Mutating an antibody Fv against the phosphocarrier protein HPr

A leucine on a helix of HPr, the phosphocarrier protein of Bacillota, lay against a cluster of heavy-chain side chains in the starting model of this antibody Fv. All structures and changes in binding described here were computed, not measured.

The target sequence: MKQFSVAVNKIEDGILHVRSAGLIMKEASQFASDVKVTKDEKTVNGKDILEWMGLKLAVGDVITVNIEGPDEEAAADSFEVFLNRQFS

The starting Fv: VH: EVQLVQSGAEVKKPGESLKISCKGSGYTSTDKFIGWVRQMPGKGLEWMGIIYPDDSDIRYSPSFQGQVTISADKSISTAYLQWSSLKASDTAMYYCARQEILRGASSTLAYWGQGTLVTVSS VL: QSVLTQPPSVSGAPGQRVTISCTGSSSINLGGVKVHWYQQLPGTAPKLLIYGNNNRPSGVPDRFSGSKSGTSASLAITGLQSEDEADYYCQSDDINLAVKVFGGGTKLTVL

Computed backbone of the complex, before any changes:
Amino acid sequence: MKQFSVAVNKIEDGILHVRSAGLIMKEASQFASDVKVTKDEKTVNGKDILEWMGLKLAVGDVITVNIEGPDEEAAADSFEVFLNRQFS
Amino acid sequence: EVQLVQSGAEVKKPGESLKISCKGSGYTSTDKFIGWVRQMPGKGLEWMGIIYPDDSDIRYSPSFQGQVTISADKSISTAYLQWSSLKASDTAMYYCARQEILRGASSTLAYWGQGTLVTVSS
Amino acid sequence: QSVLTQPPSVSGAPGQRVTISCTGSSSINLGGVKVHWYQQLPGTAPKLLIYGNNNRPSGVPDRFSGSKSGTSASLAITGLQSEDEADYYCQSDDINLAVKVFGGGTKLTVL
């Protein structure tokens, strides 16, 4: 299992919109590994757009990402870079 | 063992209110999304919406927004589907289902309740 | 109307192979999203049959298989048996609305 944290420093209009959640979900969906995303105590499936929307992610939030599976090392490296680009 | 047990069949008249339930057991209850699915007589499955019971975060299909109310009582591991004023066109089987994360996929409806038949007729 | 199109019915003889298609409409593109399949036996609740395009849950026979190519998904059933007579639904995500959607369903008849 690989784990990293991402701070949300910037989001268009201050909250995560469906368009951005869709891009993030599609990126996560390319990995064979499971992608779990936690804000506070709520853990969601990073491959499910509906569950991403349920985090109600906004500037100032911090998320913890857990990646577990056959490609977890490469997926964690790639997804951390991607998410930091999305949120900075 | 994960089980979803729904309330019994209902026979109602147009204009009446109704609240049906879906009680979960065999899991640590409030951290799983519960969905509702309609199946009209002789028709296919329709995704109605979903709730995260722990914080009552709800998302409706556009076709059902404003037509029904989804809610939950996390203290008793129960989700609800509610109408303020039933129509004859609400006659259907209603299923609840729990989402699961299965390896490498978006969340699936892996566990289903037995269904609640709602009949609305004059 | 369903944004995921399935044939209304398919049929086959025992032992044969059948396929059931699931195609996105102009408003929904299956590229980049996962497709799941559900079996509904007569008078019962649906059950998960295939998840993540091509994976079988425990207890599902290997004669059931799924695939996805571009904007189309397919469920294949080989060695067709009378107990396979059921309704089959594909399900995926509408990423423009952030909701889940079912296909219209396919009735499989075993002759």
């Amino acid at each position: 299992m690989k784990q990293f944290s991402v701070a949300v420093n910037k989001i268009e209009d201050g909250i995560l919109h469906v368009r951005s959640a869709g891009l993030i979900m599609k990126e996560a969906s390319q990995f064979a590994s499971d992608v779990k995303v936690t804000k506070d105590e709520k853990t969601v499936n990073g491959k499910d757009i509906l569950e991403w929307m349920g985090l109600k992610l906004a500037v100032g939030d911090v998320i913890t990402v857990n990646i577990e599976g056959p490609d977890e090392e490469a997926a964690a490296d790639s997804f951390e870079v991607f998410l930091n680009r999305q949120f900075s | 063992e994960v089980q979803l047990v729904q309330s019994g069949a209902e026979v109602k008249k147009p204009g009446e209110s109704l609240k049906i339930s879906c009680k979960g057991s065999g899991y640590t209850s409030t951290d799983k999304f519960i969905g509702w699915v309609r199946q009209m007589p002789g028709k296919g499955l329709e995704w109605m919406g979903i709730i995260y019971p722990d914080d009552s975060d709800i998302r409706y299909s556009p076709s059902f927004q404003g037509q029904v109310t989804i809610s939950a009582d996390k203290s008793i591991s129960t989700a609800y589907l509610q109408w303020s004023s039933l129509k004859a066109s609400d006659t259907a089987m209603y299923y609840c289902a729990r989402q699961e994360i299965l390896r490498g996929a978006s969340s699936t409806l892996a566990y289903w309740g037995q269904g609640t038949l709602v009949t609305v007729s004059s | 109307q369903s944004v995921l199109t399935q044939p209304p019915s398919v049929s086959g003889a025992p032992g044969q192979r059948v396929t059931i298609s699931c195609t996105g409409s102009s408003s929904i593109n299956l590229g980049g999203v996962k497709v799941h399949w559900y079996q509904q036996l007569p008078g019962t609740a649906p059950k998960l049959l295939i998840y993540g395009n091509n994976n079988r849950p425990s207890g599902v026979p290997d004669r059931f298989s799924g695939s996805k190519s571009g904007t189309s998904a397919s469920l294949a059933i080989t060695g067709l048996q009378s107990e396979d007579e059921a309704d089959y639904y594909c399900q995926s995500d509408d990423i423009n609305l952030a909701v889940k959607v079912f296909g219209g369903g396919t009735k499989l008849t075993v002759l």

Residues are numbered sequentially along each chain, without an antibody numbering scheme. The leucine, target L50, touched heavy-chain F33, W47, I50 and R59. Acidic residues in CDR-H2 paired with target K42 and K56, CDR-H3 made hydrogen bonds to target D34, N45, D48 and E51, and CDR-L3 covered target V18 and I49. Each variant was built on and compared with the baseline, meaning the best design up to that point.

The heavy-chain S106T variant looked like a far worse binder than the baseline in the prediction. This CDR-H3 serine had rested against target D48. Threonine keeps the hydroxyl but adds a methyl group next to the backbone, which may have crowded the loop. The variant could not be placed reliably on the target, so its contacts were unknown.

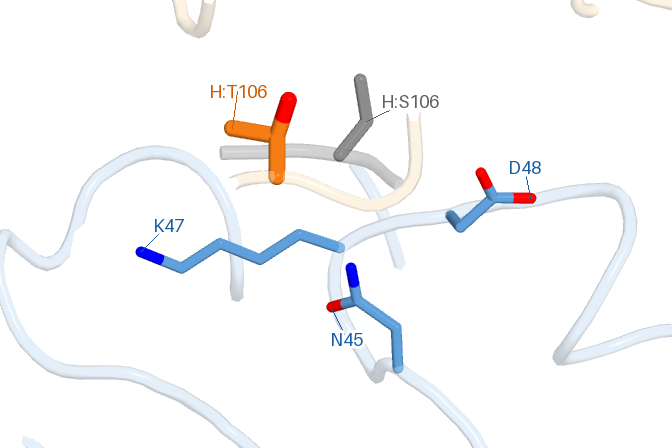
Heavy-chain S106T is overlaid on the earlier pose near target N45, K47 and D48, with the old side chain gray, the new one orange and the target residues blue. The close-ups each come from a single predicted structure, whose polar contacts are dashed; some don't hold up in repeat predictions, and the text doesn't count them.

For heavy-chain D57E, the predicted affinity declined steeply. The CDR-H2 aspartate had formed salt bridges with target K42 and K56. Glutamate kept the bridge to K56 and lay against target G54, but lost K42. Elsewhere, heavy-chain S106 left target D48 and light-chain K100 met target L50. The charge was unchanged, so the extra methylene probably put it in a less useful place.

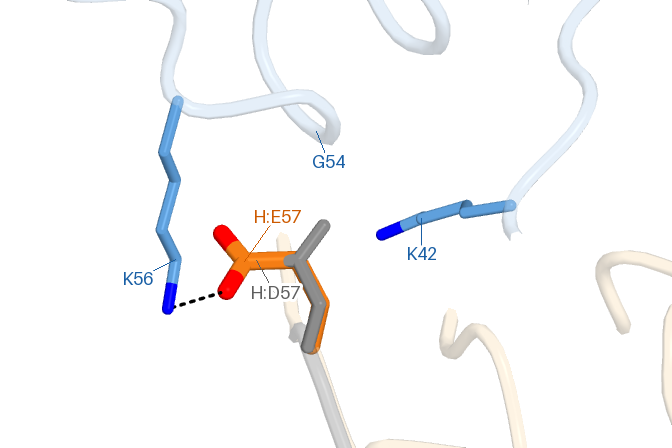
Heavy-chain D57E is shown with target K42, G54 and K56.

Heavy-chain F33Y/I58T with light-chain L30G held the advantage over the baseline in predicted binding. In CDR-H1, F33 had packed against target V44, L50 and E51. Tyrosine stayed against E51 and both touched and hydrogen-bonded to target K42, a sensible use of a hydroxyl at the polar rim of a hydrophobic patch. The other mutated positions made no lasting target contact before or after. The tyrosine was thus the most visible explanation, although it was never tested alone. All three mutations entered the baseline.

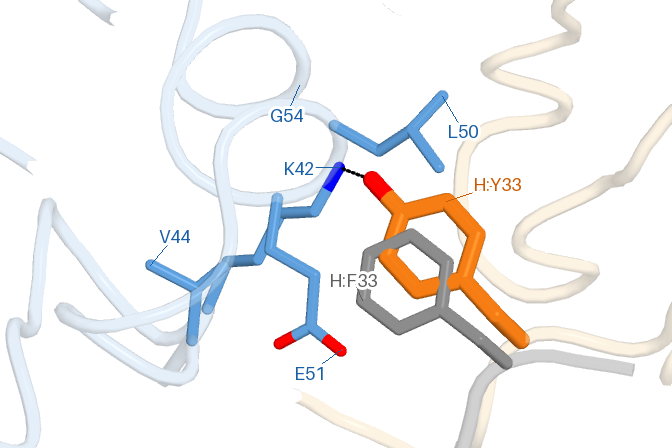
Heavy-chain F33Y is shown among target K42, V44, L50 and E51.

When heavy-chain I101N/S107N and light-chain A98I were introduced, binding was predicted to weaken greatly. I101 had lain against target K36 and N45, S107 had hydrogen-bonded to target N45, D48 and E51, and A98 had touched target V18 and I49. No trustworthy complex emerged. Enlarging the well-connected serine or the alanine could have spoiled the fit, as could making the isoleucine polar, but these effects could not be separated.

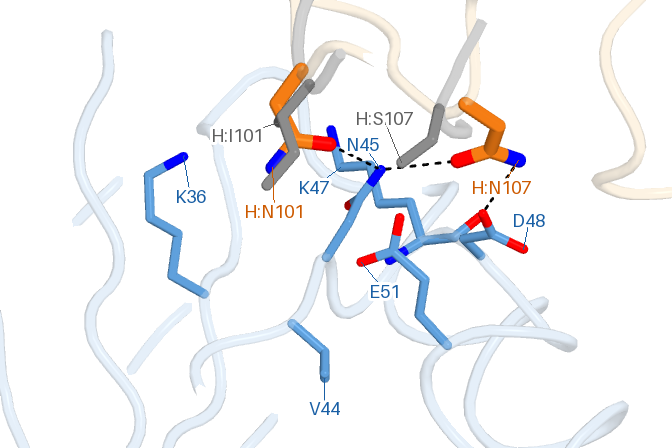
Heavy-chain I101N/S107N is shown with target K36, N45, D48 and E51.

Modelled binding under heavy-chain D57H/I101A with light-chain V33W was roughly preserved. Histidine lay against target G54 and K56 without the aspartate's salt bridges, and alanine kept target N45 but no longer reached K36. Heavy-chain S106 and light-chain I95 also lost their packing. In CDR-L1, however, tryptophan settled against target M25, which valine had only grazed. That hydrophobic contact may have offset the losses. The mutations were not carried forward.

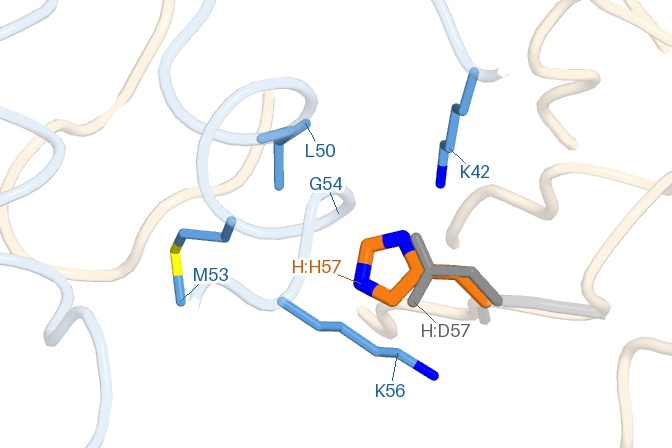
Heavy-chain D57H is shown near target K42, G54 and K56.

For heavy-chain S106Y, computed affinity fell far below that of the baseline. Where serine had rested on target D48, tyrosine only brushed target N45. Its neighbours changed too: heavy-chain A105 gained contacts with target D34 and K47, while heavy-chain S107 lost its backbone hydrogen bond to target D48. The bulky ring apparently rearranged the loop, and the added contacts did not make up for it.

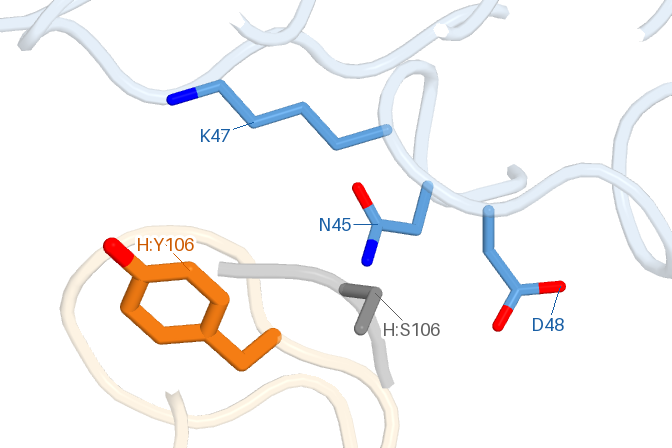
Heavy-chain S106Y is shown with target N45, K47 and D48.

The variant combining heavy-chain G104V/A105Y with light-chain N96F was predicted to be a much poorer binder than the baseline. G104 and A105 had hydrogen-bonded through the backbone to target D34 and N45, respectively, while N96 had scarcely reached target V18. The new binding geometry was too uncertain to read. Larger side chains can disrupt backbone bonds by restricting how a loop bends or how closely it approaches, which was one possible cause here.

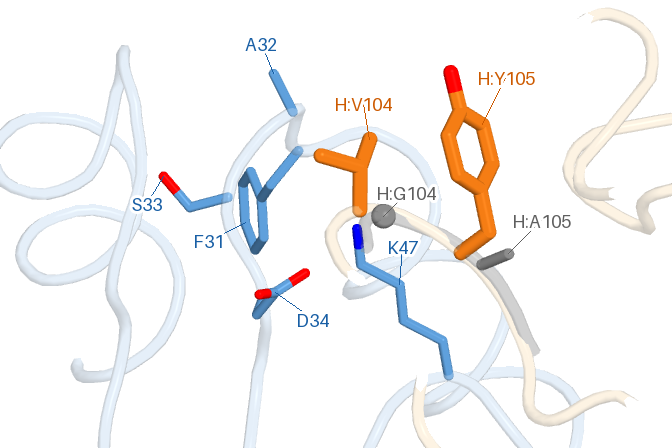
Heavy-chain G104V/A105Y is shown near target A32, S33, D34 and K47.

For heavy-chain S106T with light-chain D93T/N96S, the expected affinity dropped sharply. Replacing D93 removed a negative charge from beside target D48, normally a helpful change, and left a threonine skimming target I49. Light-chain position 96 stayed at the fringe of target V18. Heavy-chain T106 gave up target D48 for a faint contact with N45. Since S106T had been very costly alone, it could have accounted for this result.

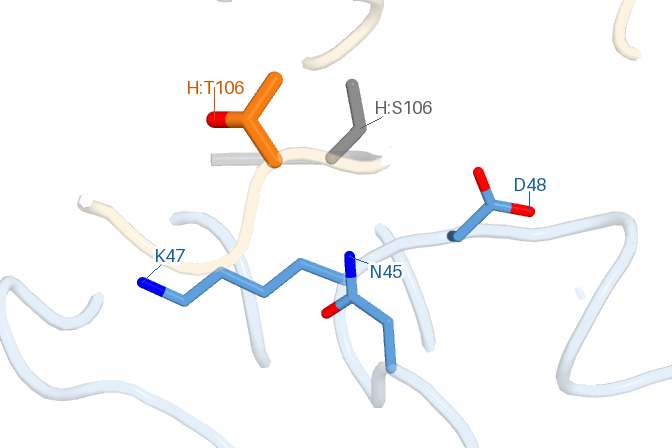
Heavy-chain S106T is shown beside target N45, K47 and D48.

Between heavy-chain S107H with light-chain I95Y/K100M and the baseline, predicted binding strongly favored the baseline. The mutations removed the serine hydroxyl from beside target N45 and E51, replaced the isoleucine on target I49, and took away the lysine that paired with target D48 and touched L50. Stripping partners from the target's acidic residues was a plausible cost, but there was no dependable model of the complex to confirm it.

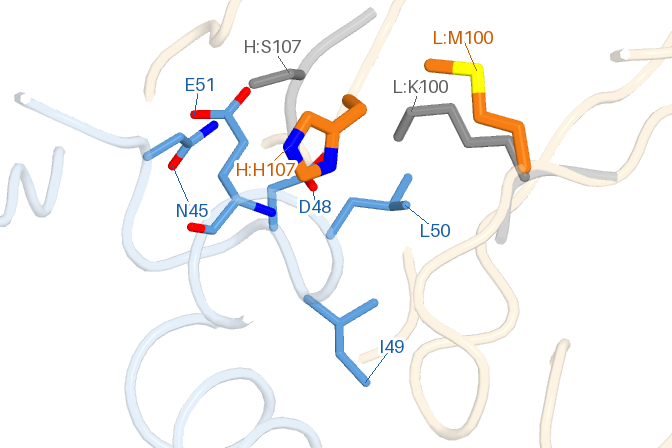
Heavy-chain S107H and light-chain K100M are overlaid on the earlier pose with target N45, D48, I49, L50 and E51.

With heavy-chain D57N introduced, binding was expected to weaken. Asparagine is about the size of aspartate but neutral, and it touched target G54 while losing the salt bridges to target K42 and K56. Together with D57E, this suggested that both charge and reach mattered. The earlier histidine variant had held level, but its other mutations might have compensated.

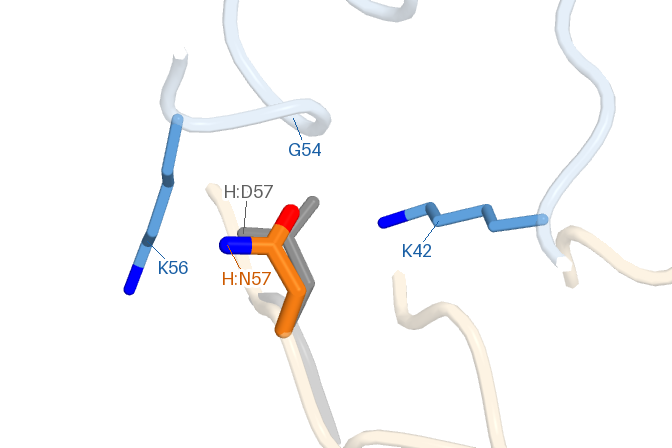
Heavy-chain D57N is shown with target K42, G54 and K56.

Predicted binding under light-chain A98M was severely impaired. The CDR-L3 alanine had fitted against target V18 and I49, and the methionine variant found no convincing position on the target. Although methionine suits hydrophobic neighbours chemically, there was probably too little room for it. The earlier variant containing A98I was consistent with that reading.

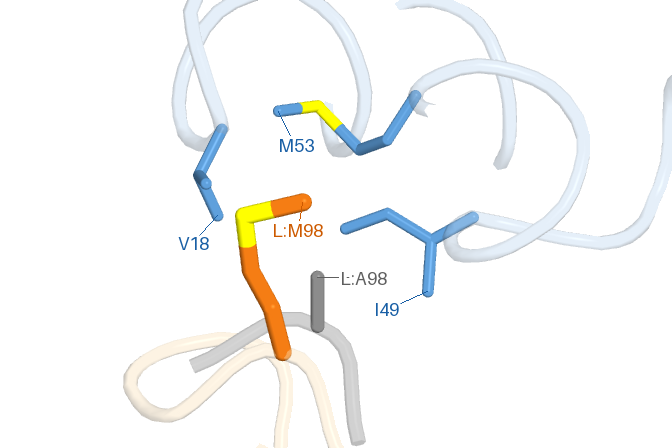
Light-chain A98M is overlaid on the earlier pose near target V18, I49 and M53.

For heavy-chain D54G, modelled affinity rose relative to the baseline. Neither residue made a persistent contact with the target, so the contacts did not explain the gain. Glycine may have eased the CDR-H2 turn beside heavy-chain D55 and D57. The mutation was kept in the baseline.

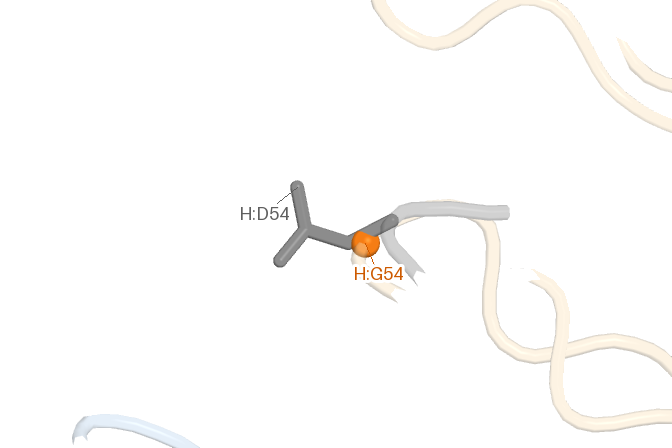
Heavy-chain D54G is shown with no target residue near enough to draw.

The light-chain N96D variant looked neither better nor worse than the baseline in predicted binding. Asparagine and aspartate each made only glancing contact with target V18, so the added charge presumably had little to act on. The baseline kept its asparagine.

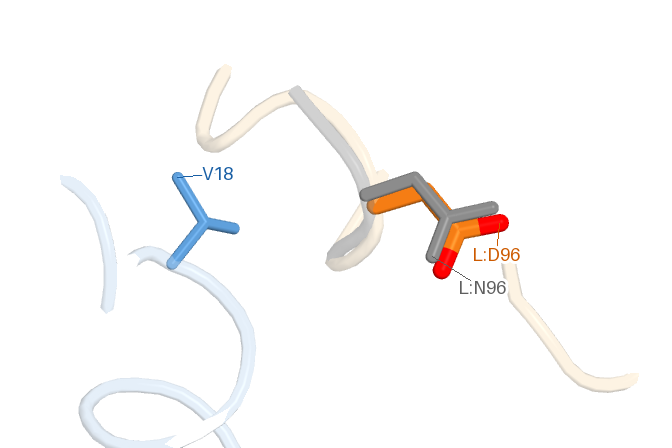
Light-chain N96D is shown with target V18.

For heavy-chain R59I, the computed affinity declined. Isoleucine packed against target L50, as the CDR-H2 arginine had, but heavy-chain Y33 lost its own contact with that leucine. Arginine's long, flexible stem may have completed the cluster better than a short, branched side chain, even a more hydrophobic one.

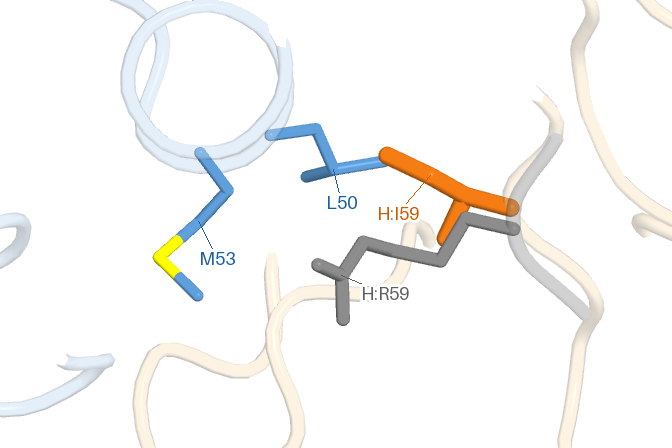
Heavy-chain R59I is shown with target L50 and M53.

Heavy-chain S106K with light-chain D93A/I95M stood at a large predicted disadvantage to the baseline. Methionine kept target I49 and reached G22, M25 and K26, while alanine removed the like charge near target D48. Yet lysine hardly touched target N45, heavy-chain I101 left target K36, and heavy-chain S107 lost its backbone bond to target D48. The resemblance to S106Y suggested that a disturbed CDR-H3 outweighed any light-chain gains.

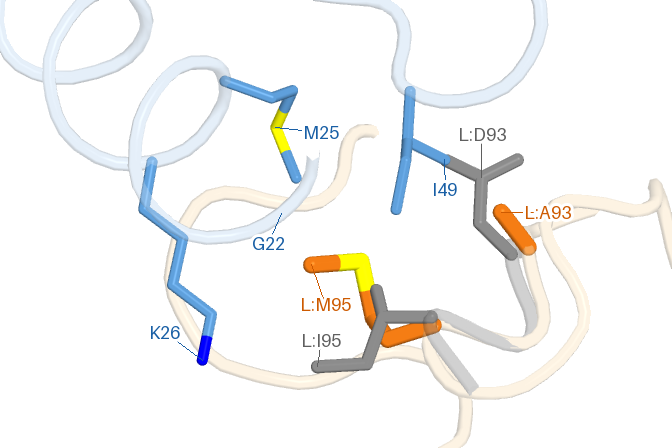
Light-chain D93A/I95M is shown with target G22, M25, K26 and I49.

When light-chain K34Q was introduced, binding was predicted to improve. The CDR-L1 lysine had just grazed target S29, and glutamine made no stable target contact. Meanwhile, heavy-chain G104 gained a backbone hydrogen bond to target K47, and heavy-chain S106 stopped packing on target D48. The benefit may have come indirectly, through a small shift of CDR-H3. It also implied that S106 mattered more for its size than for that contact. The mutation was carried forward.

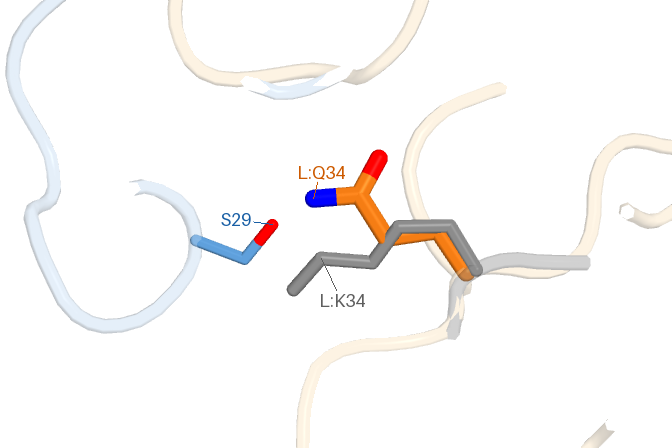
Light-chain K34Q is shown with target S29.

The best design overall combined heavy-chain F33Y/D54G/I58T with light-chain L30G/K34Q. It was predicted to bind far better than the starting Fv, and its interface was modelled with confidence.

The final Fv: VH: EVQLVQSGAEVKKPGESLKISCKGSGYTSTDKYIGWVRQMPGKGLEWMGIIYPGDSDTRYSPSFQGQVTISADKSISTAYLQWSSLKASDTAMYYCARQEILRGASSTLAYWGQGTLVTVSS VL: QSVLTQPPSVSGAPGQRVTISCTGSSSINGGGVQVHWYQQLPGTAPKLLIYGNNNRPSGVPDRFSGSKSGTSASLAITGLQSEDEADYYCQSDDINLAVKVFGGGTKLTVL

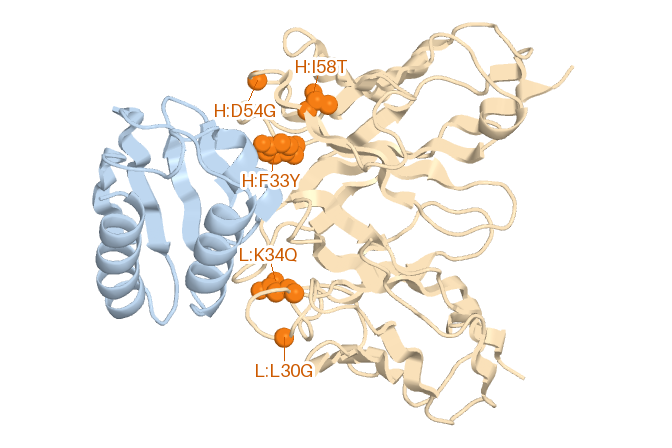
The whole final complex is shown with the target pale blue, the binder pale orange and the side chains that differ from the start as orange spheres.

Taken together, the predictions favored a binder that surrounded target L50 with heavy-chain Y33, W47, I50 and the long side chain of R59. Heavy-chain Y33, Y52 and D55 met target K42, and a short acid at heavy-chain 57 bridged target K42 and K56. Small residues at heavy-chain 104 to 107 supplied hydrogen bonds to target D34, N45, K47, D48 and E51. Light-chain K100 gave target D48 a positive partner, while light-chain I95 and a small A98 covered the hydrophobic patch around target I49.

The predictions disfavored added bulk at heavy-chain 106 or light-chain 98, lengthening or neutralizing heavy-chain D57 on its own, and isoleucine at heavy-chain 59. They favored keeping the closely fitted core much as it was and adjusting nearby loop positions, as with glycine at heavy-chain 54 and glutamine at light-chain 34.